The target was a lipocalin-like domain-containing protein from Parabacteroides, and the binder was a nanobody. Residues are numbered sequentially along each chain shown.

Target sequence: MFGKWQLQKVEASGNVQNVDTVYFNFEHSLFMYQVYVTEIDSFRHQYGYNTLEGEKTLLLELENDPRPISKFLPYTDWNSSKQTYTIDKLESKQLILSREGKTYTFRKF

Starting nanobody sequence: QVQLVESGGGLVQAGGSLRLSCAASERIDRFNSMGWFRQAPGKEREFVAAISIIFGDIDYADSVKGRFTISRDNNKNTISLQMNSLKPEDTAVYYCAAGYLSNDLSIEEEYAHWGQGTQVTVSS

Modelled complex:
Amino acid sequence: MFGKWQLQKVEASGNVQNVDTVYFNFEHSLFMYQVYVTEIDSFRHQYGYNTLEGEKTLLLELENDPRPISKFLPYTDWNSSKQTYTIDKLESKQLILSREGKTYTFRKF
Amino acid sequence: QVQLVESGGGLVQAGGSLRLSCAASERIDRFNSMGWFRQAPGKEREFVAAISIIFGDIDYADSVKGRFTISRDNNKNTISLQMNSLKPEDTAVYYCAAGYLSNDLSIEEEYAHWGQGTQVTVSS
Repeated sequence: MFGKWQLQKVEASGNVQNVDTVYFNFEHSLFMYQVYVTEIDSFRHQYGYNTLEGEKTLLLELENDPRPISKFLPYTDWNSSKQTYTIDKLESKQLILSREGKTYTFRKF
Repeated sequence: QVQLVESGGGLVQAGGSLRLSCAASERIDRFNSMGWFRQAPGKEREFVAAISIIFGDIDYADSVKGRFTISRDNNKNTISLQMNSLKPEDTAVYYCAAGYLSNDLSIEEEYAHWGQGTQVTVSS
């Protein structure tokens, strides 16, 4: 899973949202959520950790330090500092995550 | 510089249907969220429906759930609101809004751009 992954699309109930502003970054236990914010023509990011539980459960957590997550979460679809995904596919160039009826397709960046 | 223009408002009898459209001057995939709010005379503006452009989450006010459907057209710079089983209490000016935040879609203050509104009148 190591490296930078760009979100390409989110699918739910037959609807597809094409996306190119969201990045998940993985290095060992480190996780970084990164978003390009068009309003300010700049990136925002938040660091945290990733944990693999069992074979296919990915737990992501964002840290509230040194920057408050309350300033970052509004750019995401997260309601808290933690989110759990199922790994549906992990290949050299493609990562597919799912949760709560949504499917997230990433490409290696 | 962003402009939002609503269309599709009008007069309809109770039980009828209308479809509102909101055209953006830019591609809507530059926004994180878009939605609809409404304001009846003498009342505060209230949330109706919204969609996360990035993540696809959809939220509806309880008063319209099951009757209204928000959608986006990937081939156009538009979102739409299909309004079925209309009631006199749905009478309001309907506003399109767009913003750069994507969680908690119902918060009016989180929207940066607003249209001028379109009147919907539902007669009994």

All structures and binding outcomes described here were computed from models, and none has been tested at the bench.

The first mutant carried two replacements, D57Q in CDR2 and N103Y in CDR3, and it ranked lower than the incumbent, here the starting design. In the incumbent, D57 formed a salt bridge with target K102 while sitting near the like-charged D77. The side chain of N103 hydrogen-bonded to the backbone of target L73 and W78, and the residue also rested against P74. Neither new side chain could be placed reliably by the model. Neutral glutamine cannot form a salt bridge, which may have contributed, but the pair does not show which replacement mattered more. Both original residues stayed.

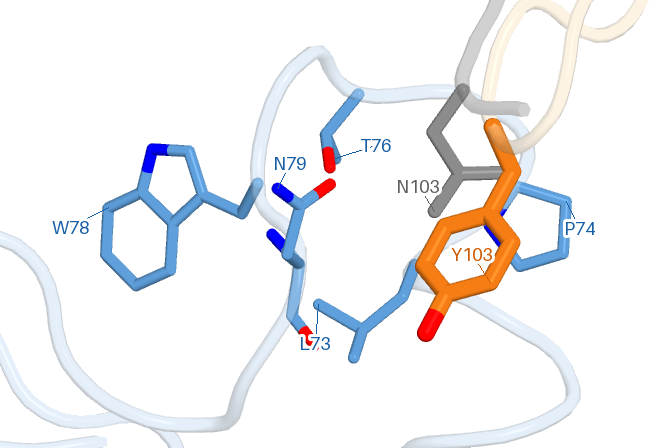
Close-up of N103Y, laid onto the earlier design's pose, with the old side chain in gray, the new one in orange and target residues L73, P74, T76, W78 and N79 in blue. In every panel, a dashed line is a polar contact in that particular model; some don't hold up in repeat predictions, and the text doesn't count them.

Y100D, a single replacement in CDR3, came out behind in the prediction. Y100 had lain against target E39, giving that acidic residue a broad aromatic neighbor. Aspartate is smaller and acidic, but the modeled position of D100 was too uncertain to show what became of the contact. The cause of the drop therefore remains open, and Y100 was retained.

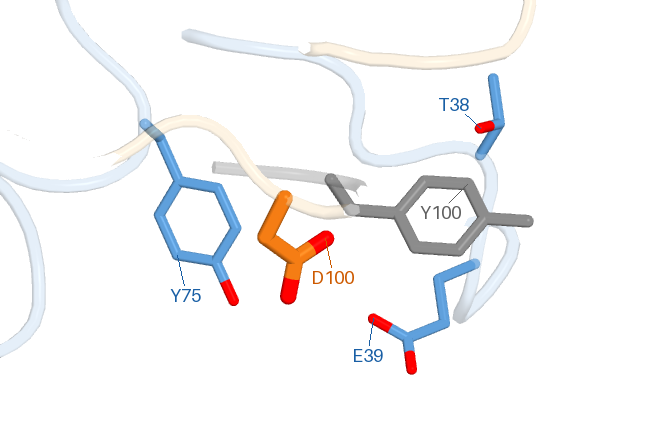
Close-up of Y100D, laid onto the earlier design's pose, with target residues T38, E39 and Y75.

In CDR2, the F55W mutant was expected to reduce affinity relative to the incumbent. F55 sat against target V22, T76 and D77, and its backbone hydrogen-bonded to K102. Tryptophan is also aromatic but larger, so a plausible reading is that the space filled by phenylalanine did not readily accept the extra bulk. The new side chain had no dependable modeled placement, which leaves this as an inference. F55 remained.

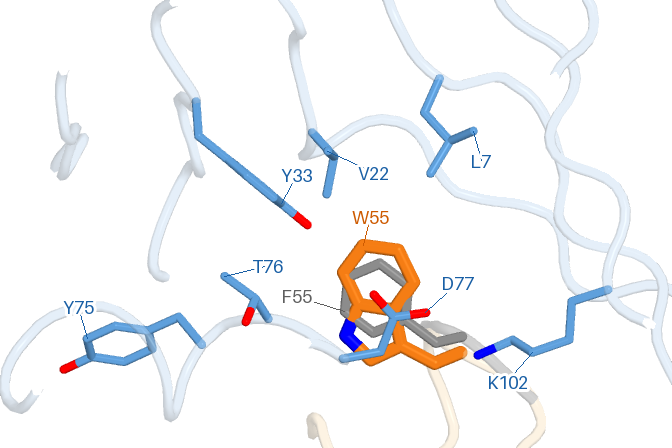
Close-up of F55W, with target residues L7, V22, Y33, Y75, T76, D77 and K102.

D57N tested the CDR2 acid on its own, and the result was a predicted loss. Asparagine is close to aspartate in size but carries no charge, so it could not keep the salt bridge to target K102. It would also have removed the like-charge proximity to D77, yet the mutant still fell behind. The likeliest explanation is that the attraction to K102 was worth more than relief from D77, although N57 itself was not confidently positioned. D57 was kept.

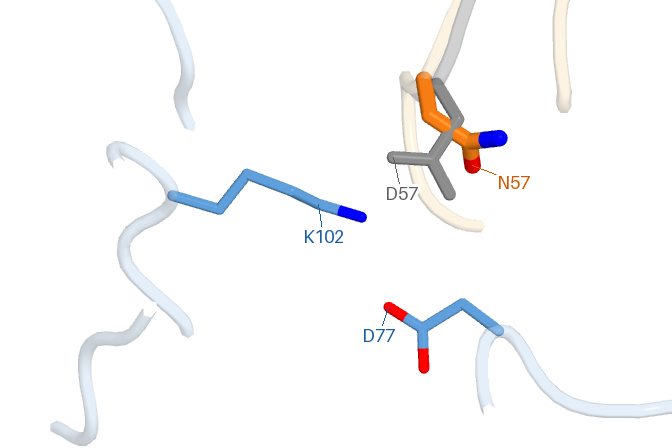
Close-up of D57N, laid onto the earlier design's pose, with target residues D77 and K102.

The next mutant joined R30L in CDR1 to N103A in CDR3, and it ranked below the incumbent. R30 had contacted target T38 through a backbone hydrogen bond, which does not depend directly on the arginine side chain. N103 had used its side chain to reach the backbone of L73 and W78. Alanine cannot make those side-chain hydrogen bonds, a probable cost, but the two replacements were not separated and neither was placed with confidence. Neither was carried forward.

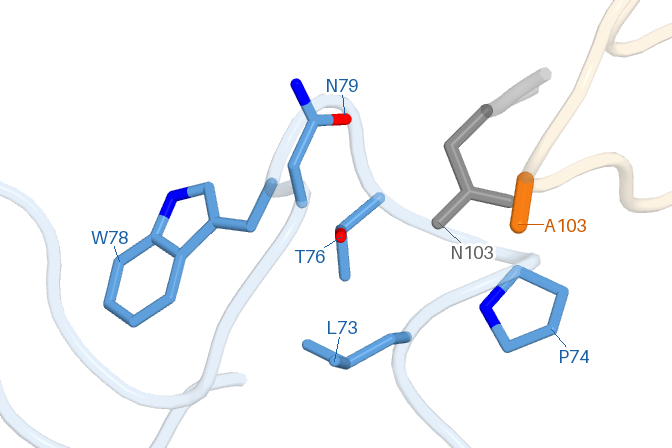
Close-up of N103A, laid onto the earlier design's pose, with target residues L73, P74, T76, W78 and N79.

With Y100H, position 100 in CDR3 was examined again, and the mutant came out behind. Histidine retains an aromatic ring but is smaller than tyrosine and has a different polarity. The original residue's contact was with target E39; whether H100 preserved any of it could not be judged from the model. The contacts thus offer no firm reason for the lower rank, and Y100 stayed in place.

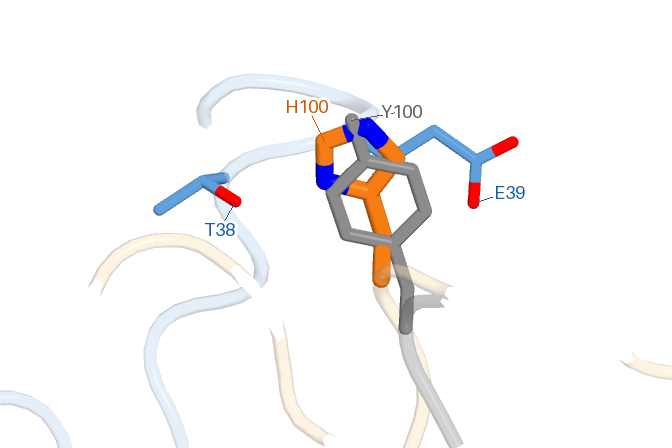
Close-up of Y100H, laid onto the earlier design's pose, with target residues T38 and E39.

The S102Y mutant, also altered in CDR3, was predicted to bind less well than the incumbent. S102 shared a backbone-to-backbone hydrogen bond with target P74, and its small side chain hydrogen-bonded to the backbone of Y75 and T76. Tyrosine is far bulkier, and crowding at this close contact is a reasonable inference, though the model did not settle on a position for it. S102 was retained.

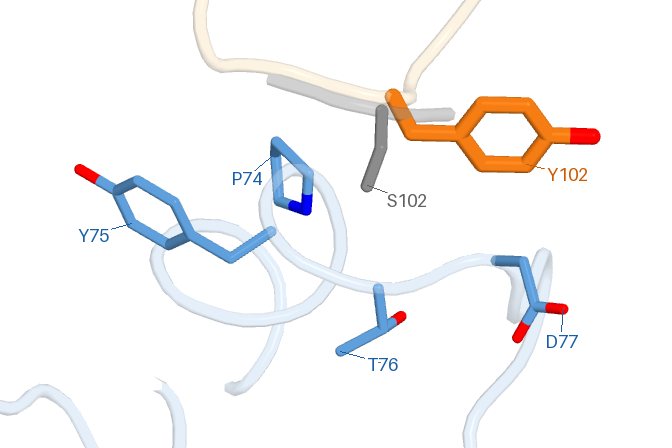
Close-up of S102Y, with target residues P74, Y75, T76 and D77.

Two neighboring CDR3 replacements, L101K and S102A, were then made together, and this mutant came out ahead in the prediction. K101 kept the contact with target P74 and Y75 that L101 had made, which the long hydrocarbon portion of lysine may allow. A102 preserved the backbone-to-backbone hydrogen bond with P74 but lost the serine side chain's bonds to the backbone of Y75 and T76. The listed contacts do not explain the gain, nor can it be assigned to either replacement. L101K/S102A became the incumbent.

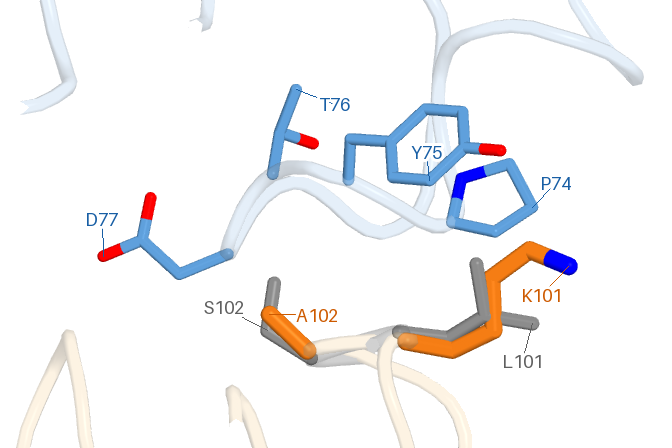
Close-up of S102A and L101K, with target residues P74, Y75, T76 and D77.

On this new background, R30P in CDR1 ranked far lower. R30 had been held to target T38 by a backbone hydrogen bond. Proline's ring restricts the backbone, so it probably disturbed the very part of the residue that made the contact. The modeled position of P30 was not reliable enough to confirm this. R30 was kept.

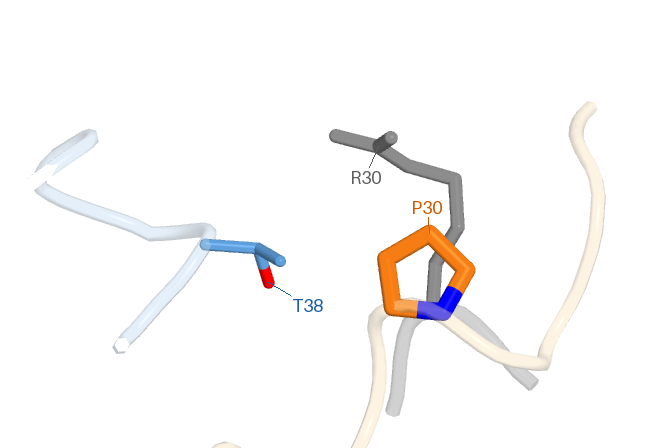
Close-up of R30P, with target residue T38.

N103E, in CDR3, produced a large predicted loss. In the incumbent, the N103 side chain hydrogen-bonded to the backbone of target L73 and W78, while its own backbone paired with that of P74 and the residue lay against the proline. Glutamate is longer and negatively charged, whereas asparagine is compact and neutral; that mismatch may account for the fall. No trustworthy arrangement emerged for E103, and N103 remained.

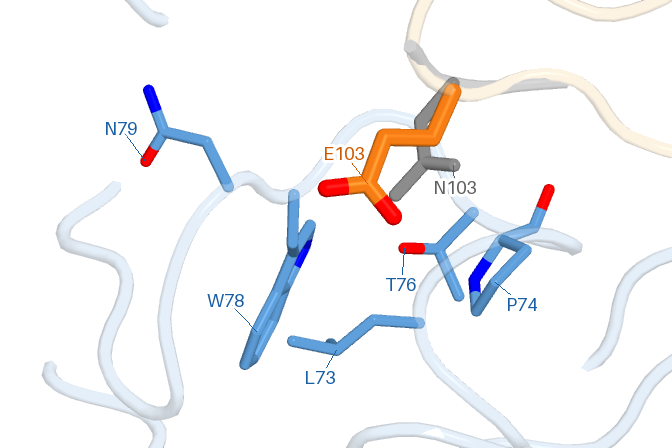
Close-up of N103E, with target residues L73, P74, T76, W78 and N79.

R30K, a conservative replacement in CDR1, ranked about level with the incumbent. Lysine kept the positive charge and the backbone hydrogen bond to target T38. Elsewhere, N103 no longer rested against P74, but no clear change in predicted affinity followed. Preservation of the backbone contact probably explains why so little changed. The replacement was not carried forward, and R30 stayed.

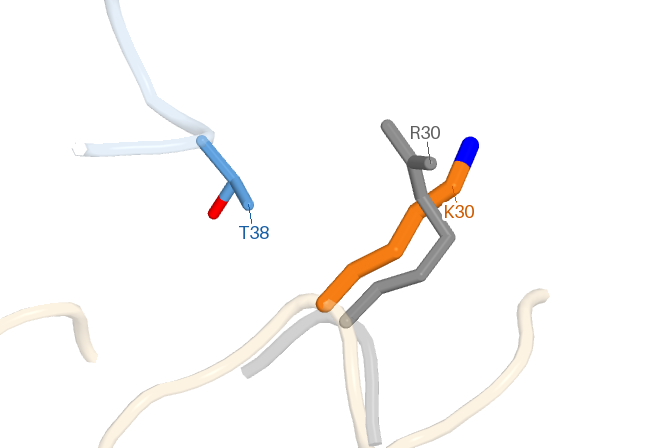
Close-up of R30K, with target residue T38.

The F55R mutant, changed in CDR2, was expected to bind much more weakly. The original phenylalanine had covered target V22, T76 and D77, and its backbone had hydrogen-bonded to K102. Arginine is long and positively charged, so it was probably a poor substitute for a compact nonpolar ring, particularly with K102 nearby. The model could not fix its location, and F55 was retained.

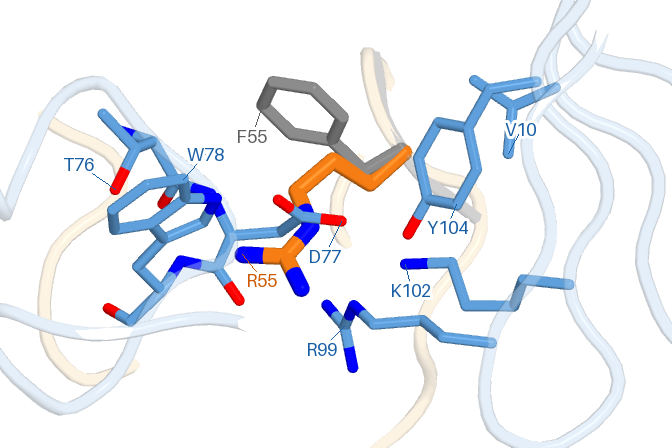
Close-up of F55R, laid onto the earlier design's pose, with target residues V10, T76, D77, W78, R99, K102 and Y104.

F55M kept a nonpolar side chain at the same CDR2 position, yet this mutant also fell far behind. Methionine is flexible and lacks the flat aromatic ring that had lain against V22, T76 and D77 of the target. Loss of that ring is a plausible reason, though M55 was not placed securely. F55 again remained in the incumbent.

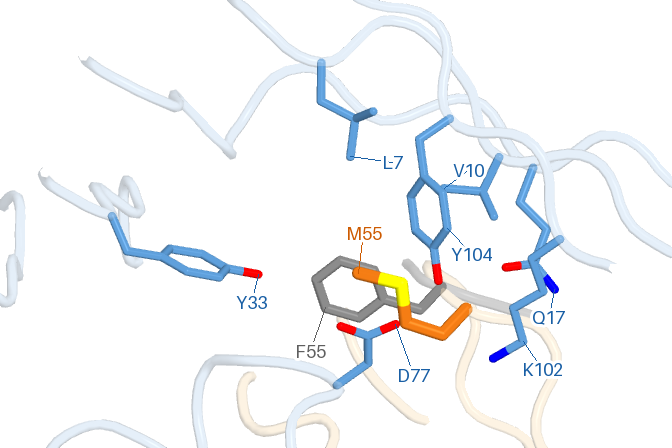
Close-up of F55M, with target residues L7, V10, Q17, Y33, D77, K102 and Y104.

In CDR3, Y100P ranked higher than the incumbent. P100 still lay against target E39, and two more binder residues now met that acid: F31 by close contact and H113 by a hydrogen bond. The N103 side chain gained a hydrogen bond to the backbone of T76 but lost the one to L73, and the R30 backbone bond to T38 also disappeared. The fuller set of contacts around E39 may underlie the predicted gain. Y100P was carried forward.

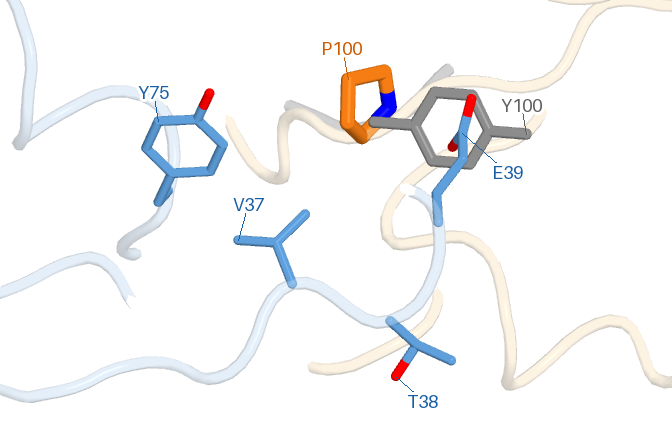
Close-up of Y100P, with target residues V37, T38, E39 and Y75.

E110H, farther along CDR3, brought another predicted gain. E110 had made no stable contact with the target, and H110 reached P74 only lightly. In the same model, A102 gained contact with target Y75. These small differences do not fully account for the improvement. The histidine was nevertheless carried forward, joining P100, K101 and A102 in the incumbent.

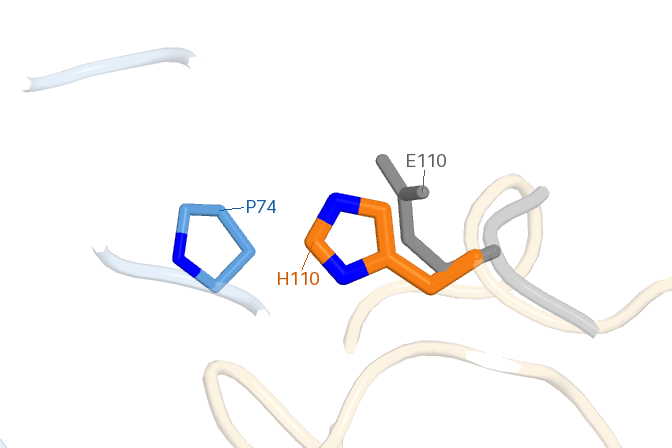
Close-up of E110H, with target residue P74.

The CDR2 pair G56D/D57G moved the acidic residue one position earlier, and the mutant ranked far lower. D57 had formed the salt bridge with target K102; G57 had no stable target contact, and D56 made only a slight one with N15 in place of G56's equally slight contact with Q17. F55 gained a backbone hydrogen bond to K102, which evidently did not compensate in the prediction. Loss of the salt bridge is the likely reason, although the replacements were not tested apart. G56 and D57 both stayed.

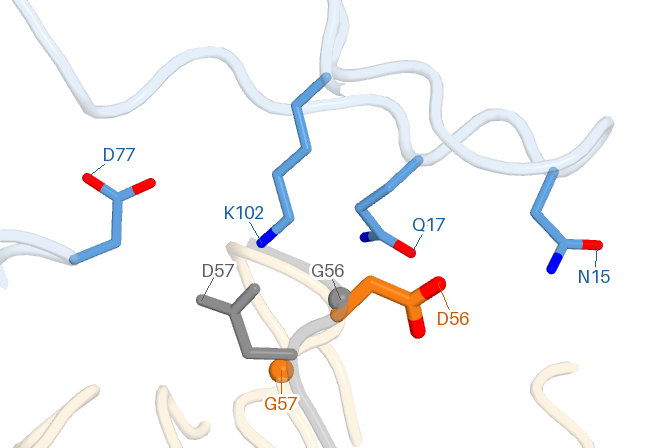
Close-up of D57G and G56D, with target residues N15, Q17, D77 and K102.

A102L/D104L placed two larger nonpolar side chains in CDR3, with a large predicted loss. A102 had paired with the backbone of target P74 and lain against Y75, while D104 had touched P74 only lightly. The added bulk at position 102 may have been difficult to accommodate, but neither leucine had a credible modeled placement and their effects cannot be separated. A102 and D104 were retained.

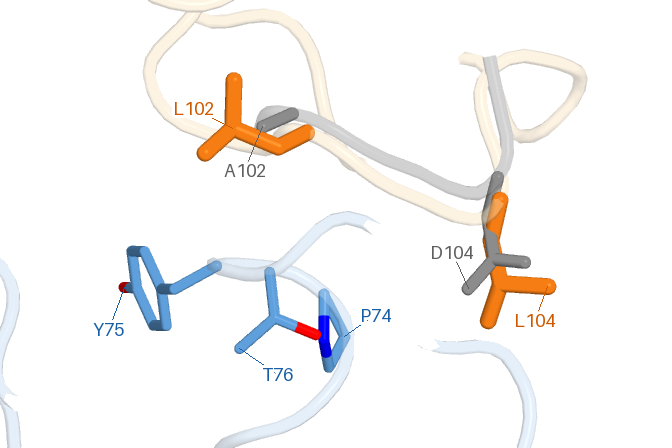
Close-up of A102L and D104L, with target residues P74, Y75 and T76.

P100D returned aspartate to position 100 of CDR3, now on the improved background, and ranked about the same as the incumbent. D100 contacted target V37 as well as E39. Against that, the R30 side chain lost a hydrogen bond to the backbone of E39, and A102 lost its contact with Y75. These opposing changes are consistent with a near tie. The replacement was not adopted, so P100 remained.

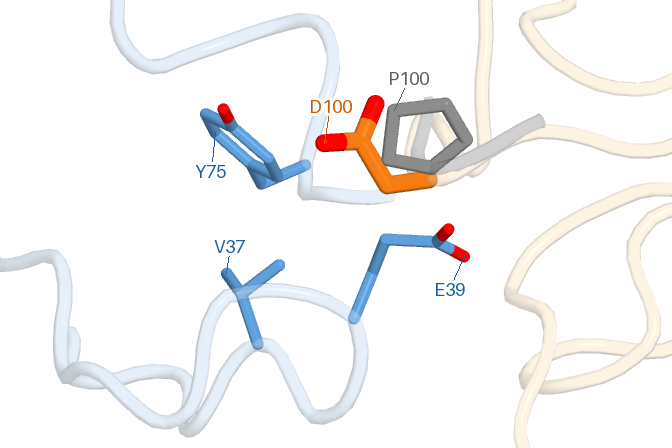
Close-up of P100D, with target residues V37, E39 and Y75.

The best design combined Y100P, L101K, S102A and E110H, and it ranked far higher than the starting nanobody in the prediction.

Final nanobody sequence: QVQLVESGGGLVQAGGSLRLSCAASERIDRFNSMGWFRQAPGKEREFVAAISIIFGDIDYADSVKGRFTISRDNNKNTISLQMNSLKPEDTAVYYCAAGPKANDLSIEEHYAHWGQGTQVTVSS

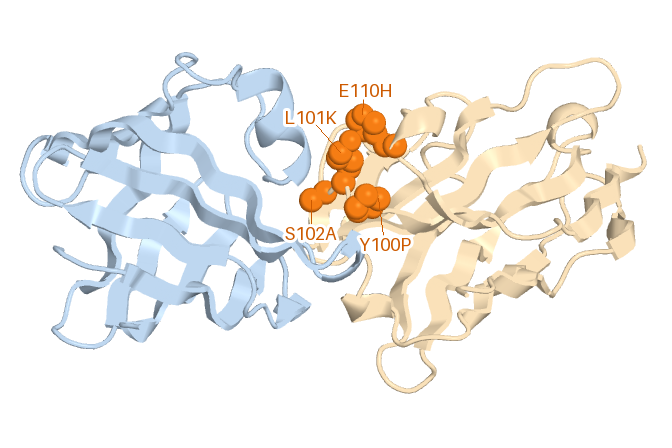
The whole final complex, with the target in pale blue, the binder in pale orange and the side chains that differ from the start shown as orange spheres.

For this target, the predictions favor keeping an aromatic phenylalanine at position 55, against V22, T76 and D77; tryptophan, arginine and methionine all ranked lower. They also favor aspartate at 57, whose negative charge pairs with K102 despite the nearby D77. Every mutant lacking that acid fell behind, including D57N alone.

At position 103, a compact, neutral side chain capable of hydrogen bonding was preferred. In the final model, N103 reached the backbone of T76 and W78 and the side chain of N79. Glutamate was clearly disfavored there, while the tyrosine and alanine results came from paired replacements. Position 102, beside P74 and Y75, appeared to favor a small residue: tyrosine alone ranked lower, alanine was accepted alongside L101K, and leucine failed only in a pair. K101 suited the same patch, but its separate contribution is unknown.

Around E39, proline at 100 worked with F31, R30 and H113. Tyrosine was surpassed there, and aspartate's effect depended on the background, so no simple charge rule holds. At position 30, arginine or lysine was tolerated, whereas proline is best avoided. Histidine at 110 was favored over glutamate, for reasons the contacts leave largely unexplained.